# Minibinder variants against a TonB C-terminal domain-containing protein

The target is a TonB C-terminal domain-containing protein from Oxalobacteraceae, and the sequence shown may be one domain of it.

Target sequence: MSNKMFANKHYLGLVAALLLSGAASAIEVPATPDSRNCKADYPRAALANEEQGTVSMSLLVSAGGEVKDSRINKSSGSRALDNAALRKLAACKFAPGSKDGAPADTWTRVDYAWKID

Starting binder, 92 residues: SEEERRELLEELISEMFMTGLFLYFYELGVSPEEFEELLREVYRRRRERGERGNAAIVVEGATEEQQAEITYELEEEEMEDLKRDMEEYLRQ

Computed backbone of the complex, before any changes:
Amino acid sequence: MSNKMFANKHYLGLVAALLLSGAASAIEVPATPDSRNCKADYPRAALANEEQGTVSMSLLVSAGGEVKDSRINKSSGSRALDNAALRKLAACKFAPGSKDGAPADTWTRVDYAWKID
Amino acid sequence: SEEERRELLEELISEMFMTGLFLYFYELGVSPEEFEELLREVYRRRRERGERGNAAIVVEGATEEQQAEITYELEEEEMEDLKRDMEEYLRQ
Repeated sequence: MSNKMFANKHYLGLVAALLLSGAASAIEVPATPDSRNCKADYPRAALANEEQGTVSMSLLVSAGGEVKDSRINKSSGSRALDNAALRKLAACKFAPGSKDGAPADTWTRVDYAWKID
Repeated sequence: SEEERRELLEELISEMFMTGLFLYFYELGVSPEEFEELLREVYRRRRERGERGNAAIVVEGATEEQQAEITYELEEEEMEDLKRDMEEYLRQ
């Protein structure tokens, strides 16, 4: 099924453009997730135990957009949640970060918030 | 507040996708009342299977535009999964 009615990146980009100030000298731009498959499945045991929380991680993203290294900065309080998020993001494709406008290997800090609704 | 703007944008993106999902099923002949029941039942089944929690990904230092794109892509993936589950339920 095509999501063109639901998910038009041009539509979202137009909304975001209206909110931008346009003044910028970005010193360093972080890498950002660039694929649909960056969301981890909720670990079954953690969901059953109603575990939630935010895991803070640092990811070393190459100039080519691949994660080369990863570390947990602050645990969510659940090893299962931490490992699931880390493993998923480490396999995720990123738009590379940049330094002074050129793609570069960058350490990117990412918070992954696990919630149960 | 930056956090409040982020949360509002997440809600707007979610509402946009949900409206589109509603219209998709409406064109297939699903009434608004049936759509609501279908959605409720799919979420109920997901909870019974332990398959879904929610997640937000926030990148430190990302611009509001970058963060909006991250949110948009995550929500898009969630809506594709939801649509698939709703279609499977209708085929029963």

The site combines a target strand, T108 to K115, with a loop running from P30 through R36 and K39 to Y42. Target R44, L47 and the terminal D117 also belong to it. Binder N54, A56, V58 and E60 pair with the target strand through backbone hydrogen bonds, while binder helix 3 lies along the loop.

Every structure and outcome here is computed, and none comes from a measurement. Each design makes one or two swaps in the parent sequence, meaning the best sequence so far, and swaps carry forward only where stated.

## 1. G61→I and E69→K

G61→I, in the loop after the binder's strand, and E69→K, in helix 3, are predicted to weaken binding sharply. In the parent, G61 grazes target P30 and E69 has no stable partner. The variant cannot be placed reliably on the target. The loop may need glycine's flexibility, but the charge reversal could also contribute.

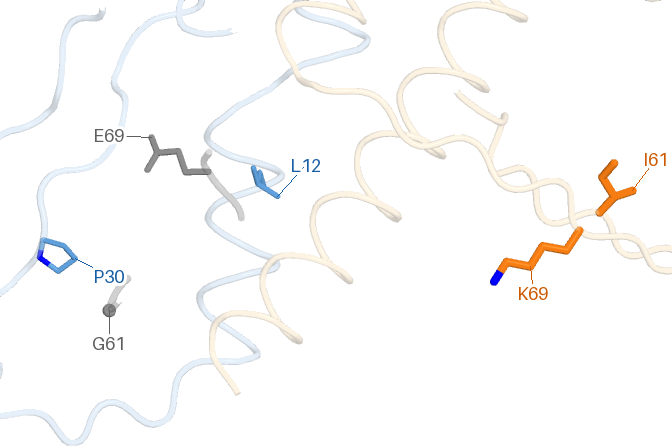
G61→I and E69→K overlaid on the parent's pose near target L12 and P30, with old side chains gray, new ones orange and target residues blue. Dashes in these pictures mark polar contacts in a single prediction; the text counts only contacts that most of the models share.

## 2. M16→F and E80→H

With M16→F in helix 1 and E80→H in helix 3, predicted binding is about the same. Neither position holds a lasting contact with the target before or after, which may explain the tolerance.

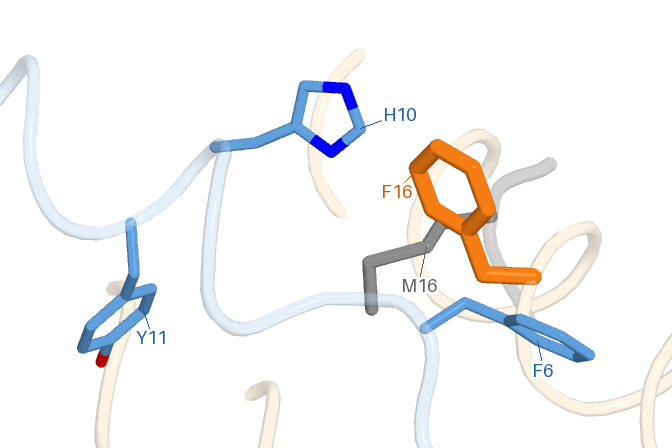
M16→F with target F6, H10 and Y11.

## 3. E80→A

E80→A leaves the modelled interface about as good as before. Neither glutamate nor alanine at this helix 3 position engages the target consistently, so the charge appears dispensable in this parent. Binder A55 loses contact with target K39 at no evident cost.

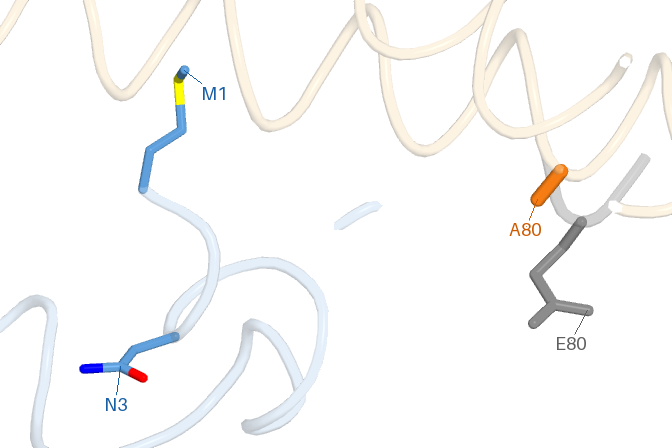
E80→A with target M1 and N3.

## 4. E77→Y

Swapping E77→Y in helix 3 has little effect on predicted binding. Tyrosine rests against target R36, as glutamate does. Elsewhere, binder I70 gains a backbone hydrogen bond to target S35, while binder A55 leaves target K39.

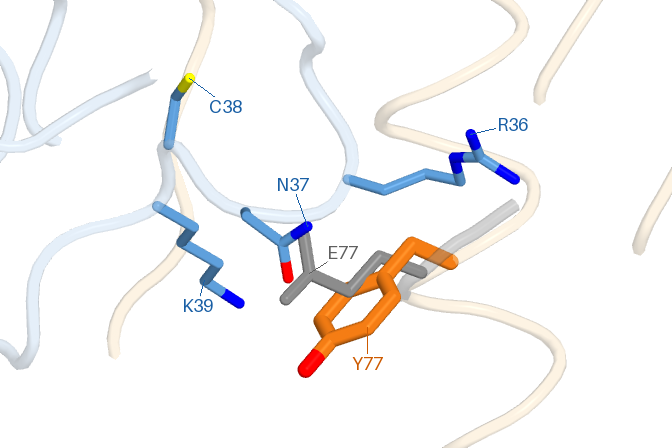
E77→Y with target R36, N37, C38 and K39.

## 5. E77→L

E77→L is predicted to boost binding. Both residues lie against target R36, but leucine may better suit the hydrocarbon stem of that arginine. Since tyrosine brings no gain, shape probably matters beyond removal of the charge. This design becomes the parent sequence.

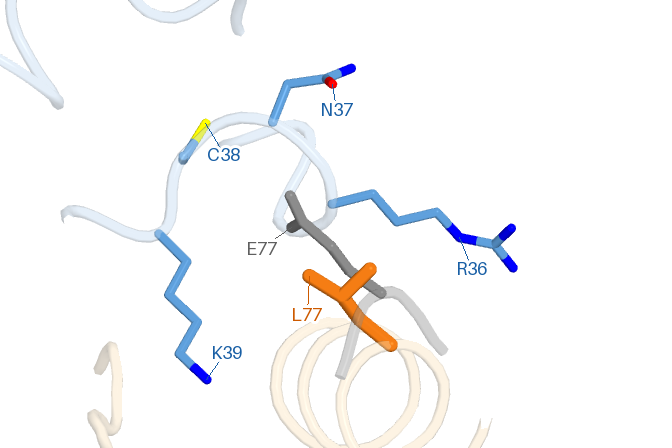
E77→L with target R36, N37, C38 and K39.

## 6. L74→N

With L74→N in helix 3, the modelled interface deteriorates. Leucine sits against target S35, whereas asparagine only brushes target K39, and the binder shifts position. The smaller, polar side chain probably seats the helix less well on the target loop.

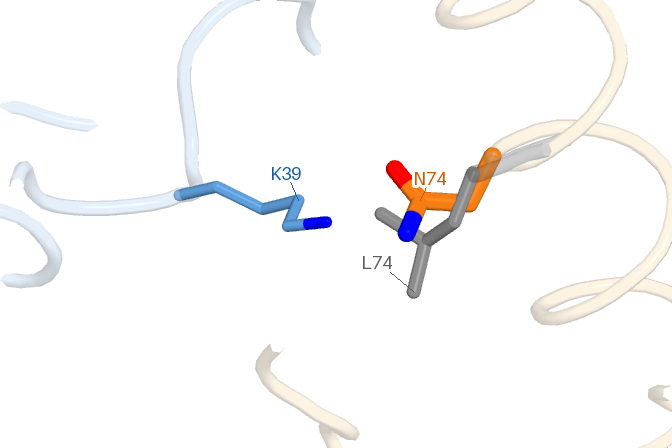
L74→N with target K39, the parent overlaid on the variant's pose.

## 7. N54→W and G61→Y

Together, N54→W in the strand and G61→Y in the following loop are predicted to diminish binding greatly. In the parent, N54 hydrogen-bonds to target K39 and pairs with the backbone of target K115, while G61 skims target P30. No reliable binding arrangement emerges for the variant. As in design 1, a bulky residue replaces G61, which casts suspicion on that position without isolating it.

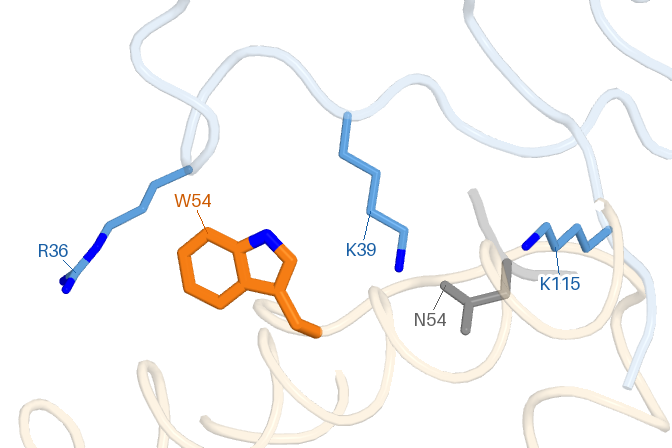
N54→W overlaid on the parent's pose, with target R36, K39 and K115.

## 8. Y43→K and D81→E

Y43→K in helix 2 and D81→E in helix 3 are predicted to strengthen binding. The contacts do not explain this, as neither position steadily touches the target in either model. Glutamate generally favors helices more than aspartate does, so an effect on the binder's own fold is possible. Both swaps carry forward.

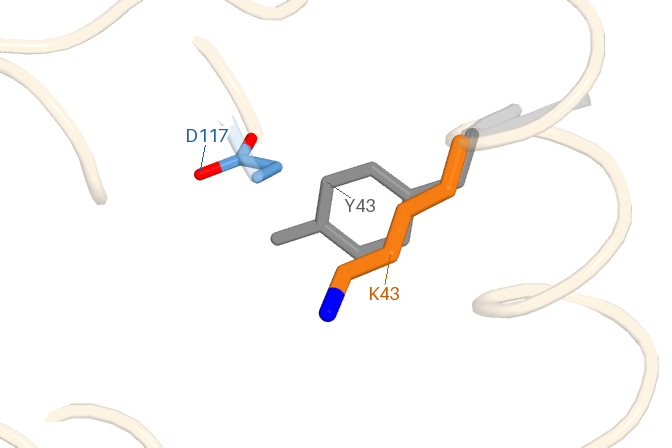
Y43→K with target D117.

## 9. E73→D and E78→Y

When helix 3 takes E73→D and E78→Y, the modelled interface improves. Position 73 goes from a glancing contact with target S35 to packing against target R36. Position 78 trades a salt bridge with target K39 for a hydrogen bond to target D117. Aspartate complements arginine's charge, and tyrosine can donate a hydrogen bond to an acid, so either could help. Both join the parent sequence.

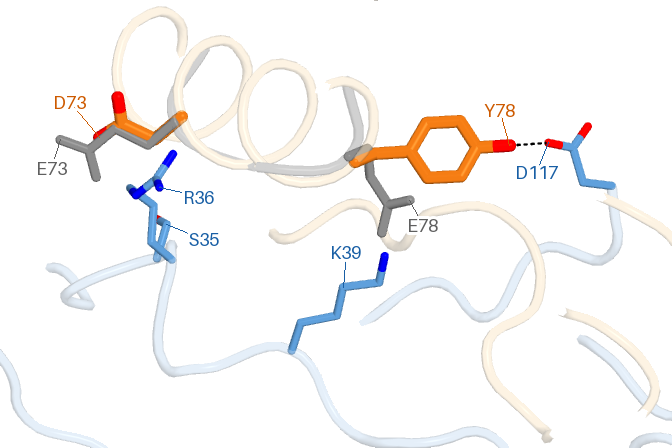
E73→D and E78→Y with target S35, R36, K39 and D117.

## 10. I57→F and V58→K

The strand swaps I57→F and V58→K are predicted to weaken binding severely. Isoleucine meets target Y112, and phenylalanine also reaches target P33, S35 and C38. Position 58 keeps its backbone bond to target D111. The added contacts do not account for the drop. The ring may crowd the site, or the strand may miss two β-branched residues, which favor an extended backbone.

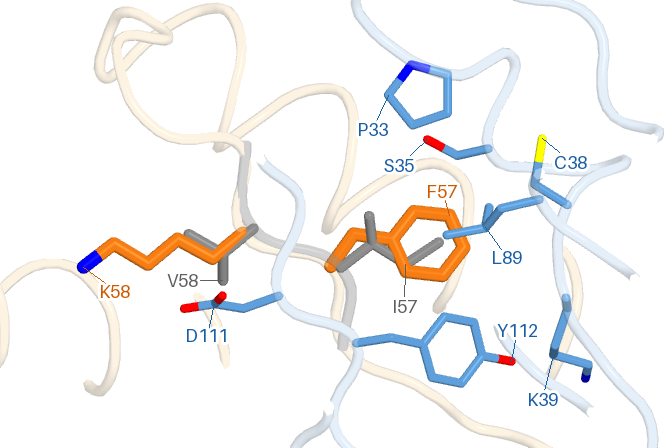
I57→F and V58→K with target P33, S35, C38, D111 and Y112.

## 11. G50→L and A56→I

Predicted binding holds level with G50→L in a loop and A56→I in the strand. Glycine lightly touches target Y42 and L47, whereas leucine settles against target R44, L47 and A48. Isoleucine keeps the backbone bond to target A113 and adds contact with target K115. Binder L77 reaches target K39, but binder E10 loses its salt bridge to target K115, perhaps offsetting the gains.

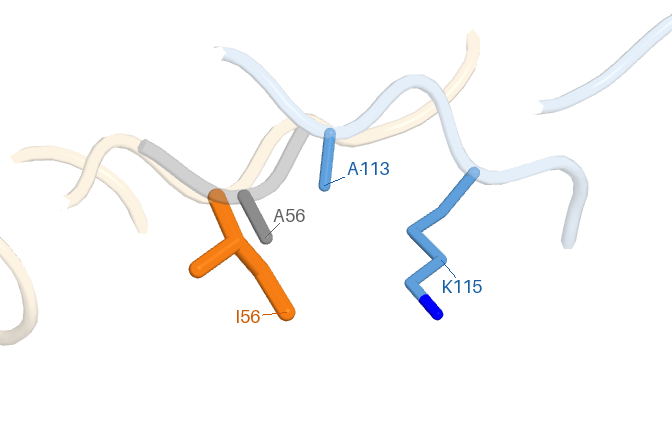
A56→I with target A113 and K115.

## 12. A62→I

The loop swap A62→I makes no clear difference to predicted binding. Alanine scarcely reaches target P30, while isoleucine lies against both P30 and T32. Binder V59 loses its own contact with that proline, so one nonpolar contact seems to replace another.

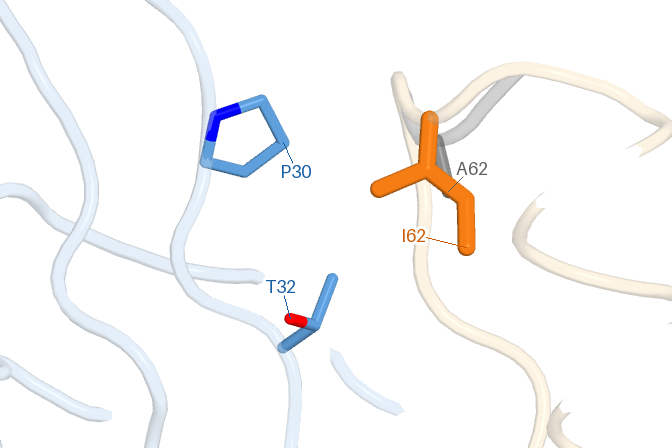
A62→I with target P30 and T32.

## 13. N54→D and L77→E

With N54→D in the strand and L77→E in helix 3, the modelled interface deteriorates sharply. Position 54 goes from faint contacts with target K39, A113 and K115 to K115 alone. Position 77 gives up its packing on target R36 and only grazes R36 and N37. Binder D73 and L74 also lose their hold on the target loop, and binder E10 its salt bridge, though binder A55 gains target K39. Undoing design 5 probably explains part of the loss.

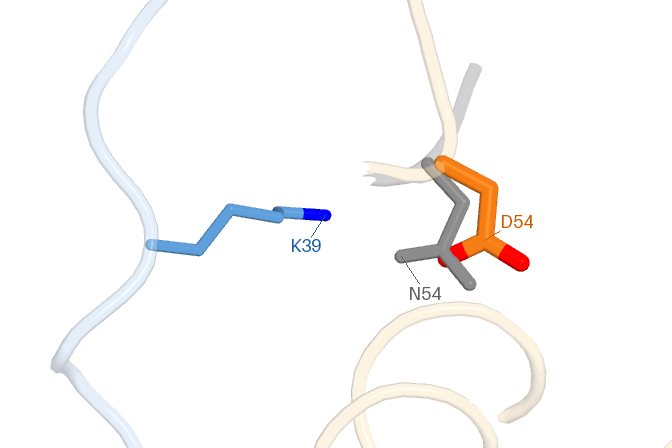
N54→D with target K39.

## 14. L74→D

L74→D is predicted to diminish binding. Aspartate exchanges leucine's contact with target S35 for a salt bridge to target K39, and binder R52, A55 and I57 gain contacts nearby. However, the salt bridges from binder E10 to target K115 and binder E76 to target R36 disappear. Taken with design 6, this suggests that nonpolar packing at position 74 is worth more than a new charge pair.

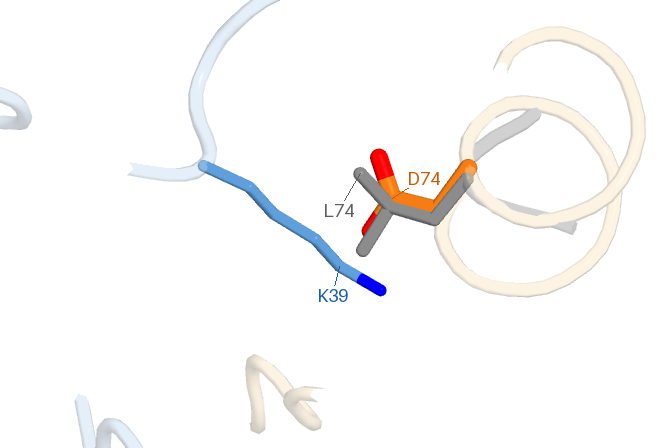
L74→D with target K39, the parent overlaid on the variant's pose.

## 15. R52→G

R52→G, in the loop before the strand, is predicted to strengthen binding. Arginine lies against target L47, I116 and D117 and hydrogen-bonds to the D117 backbone. Glycine only skims L47 and D117, while binder L77 gains contact with target K39. Less bulk or a freer backbone may let the binder settle better despite the lost contacts. The swap enters the parent sequence.

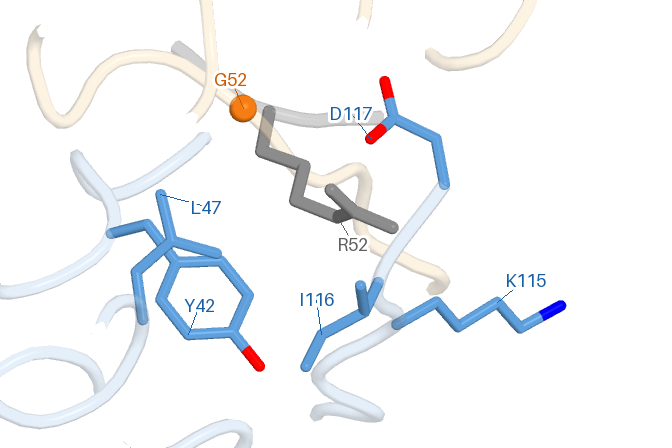
R52→G with target Y42, L47, K115, I116 and D117.

## 16. Q66→T and L77→E

Combining Q66→T and L77→E in helix 3 is predicted to weaken binding. Threonine keeps glutamine's contact with target T32. Leucine's packing against target R36 and K39 gives way to glancing contacts, and binder L74 leaves target S35. Design 5 makes L77→E the likelier cause.

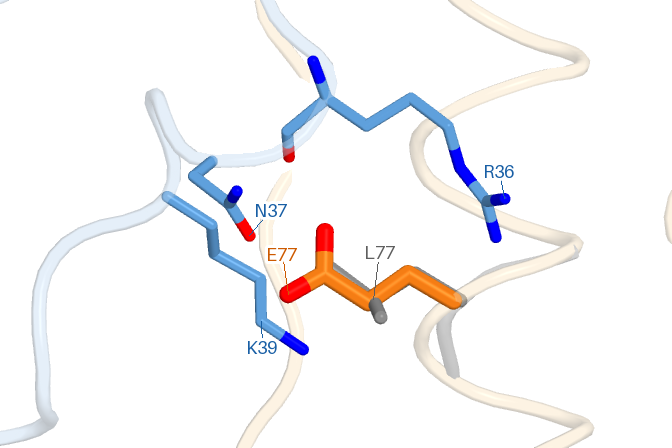
L77→E with target R36, N37 and K39, the parent overlaid on the variant's pose.

## 17. G53→W and L74→S

After G53→W in the loop before the strand and L74→S in helix 3, the modelled interface deteriorates greatly. Tryptophan presses on target K39, D41 and Y42, where glycine makes only light contacts. Serine hardly reaches leucine's partner, target S35. Binder I70 gains a backbone bond to S35 but leaves target P33, and binder L77 leaves target K39. Another polar residue at 74 probably hurts, and tryptophan's bulk may add to the loss.

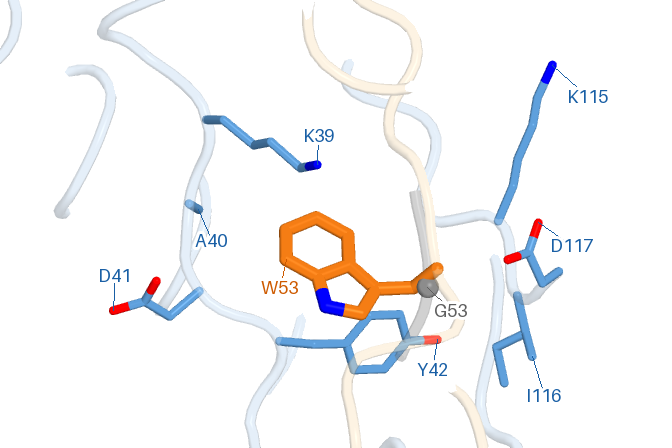
G53→W with target K39, D41, Y42, K115, I116 and D117.

## 18. E48→R and Y78→E

E48→R in helix 2 and Y78→E in helix 3 are predicted to diminish binding. Position 48 has no stable target partner either way. Glutamate at 78 restores the salt bridge to target K39 but gives up tyrosine's hydrogen bond and packing with target D117. Binder E10 also loses its bridge to target K115. This fits a preference for tyrosine, though neither this design nor design 9 tests it alone.

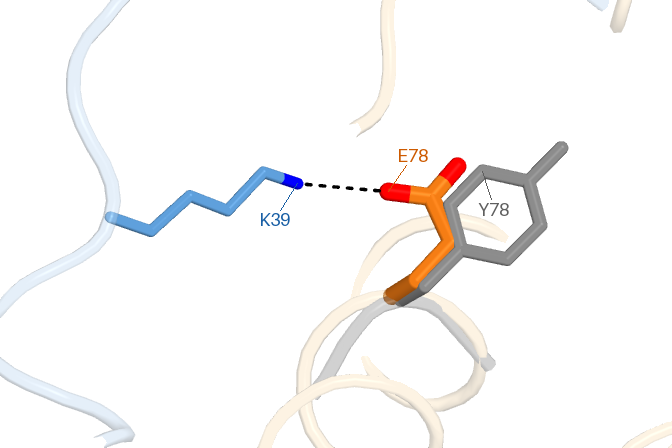
Y78→E with target K39, the parent overlaid on the variant's pose.

## 19. E76→D

E76→D in helix 3 leaves predicted binding essentially unchanged. The shorter acid still forms a salt bridge with target R36, suggesting that length matters little here. Contacts from binder E10 to target K115 and binder R47 to target L47 lapse without a clear penalty.

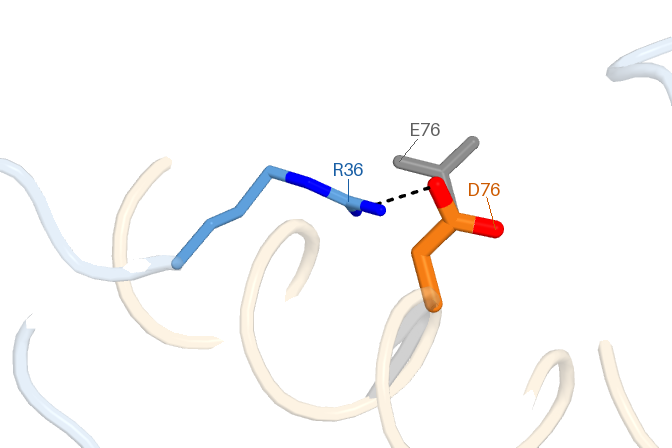
E76→D with target R36, the parent overlaid on the variant's pose.

## The best design and what the target wants

Design 15 ranks best, with a confidently modelled interface and far better predicted binding than the start. It carries Y43→K, R52→G, E73→D, E77→L, E78→Y and D81→E. In its model, binder K43 touches target D117 and binder E81 forms a salt bridge with target K39, although neither contact is steady in design 8.

Final sequence: SEEERRELLEELISEMFMTGLFLYFYELGVSPEEFEELLREVKRRRRERGEGGNAAIVVEGATEEQQAEITYDLEELYMEELKRDMEEYLRQ

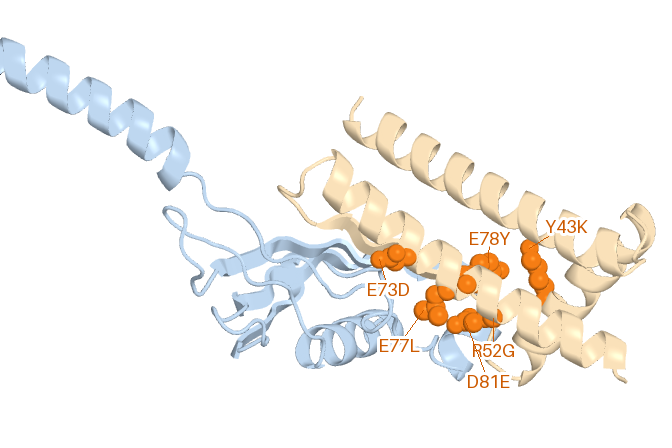
The final complex, with the target pale blue, the binder pale orange and side chains that differ from the start as orange spheres.

The predictions favor a binder strand whose positions 54, 56, 58 and 60 pair with the backbone of target K115, A113, D111 and R109. Between them, modest nonpolar side chains at 55, 57 and 59 cover target Y112, C38, P30 and P33. On helix 3, they favor leucine at 74 against target S35 and at 77 against target R36 and K39, with acidic residues around those two basic side chains. Glycine is preferred to arginine at binder position 52, while support for D73, Y78, K43 and E81 comes only from paired swaps.

The predictions argue against small polar residues at 74 and glutamate at 77. Paired swaps also suggest caution with bulk at binder G53 or G61, and with replacing N54, I57 or V58. Extra contacts alone do not reliably improve the modelled interface.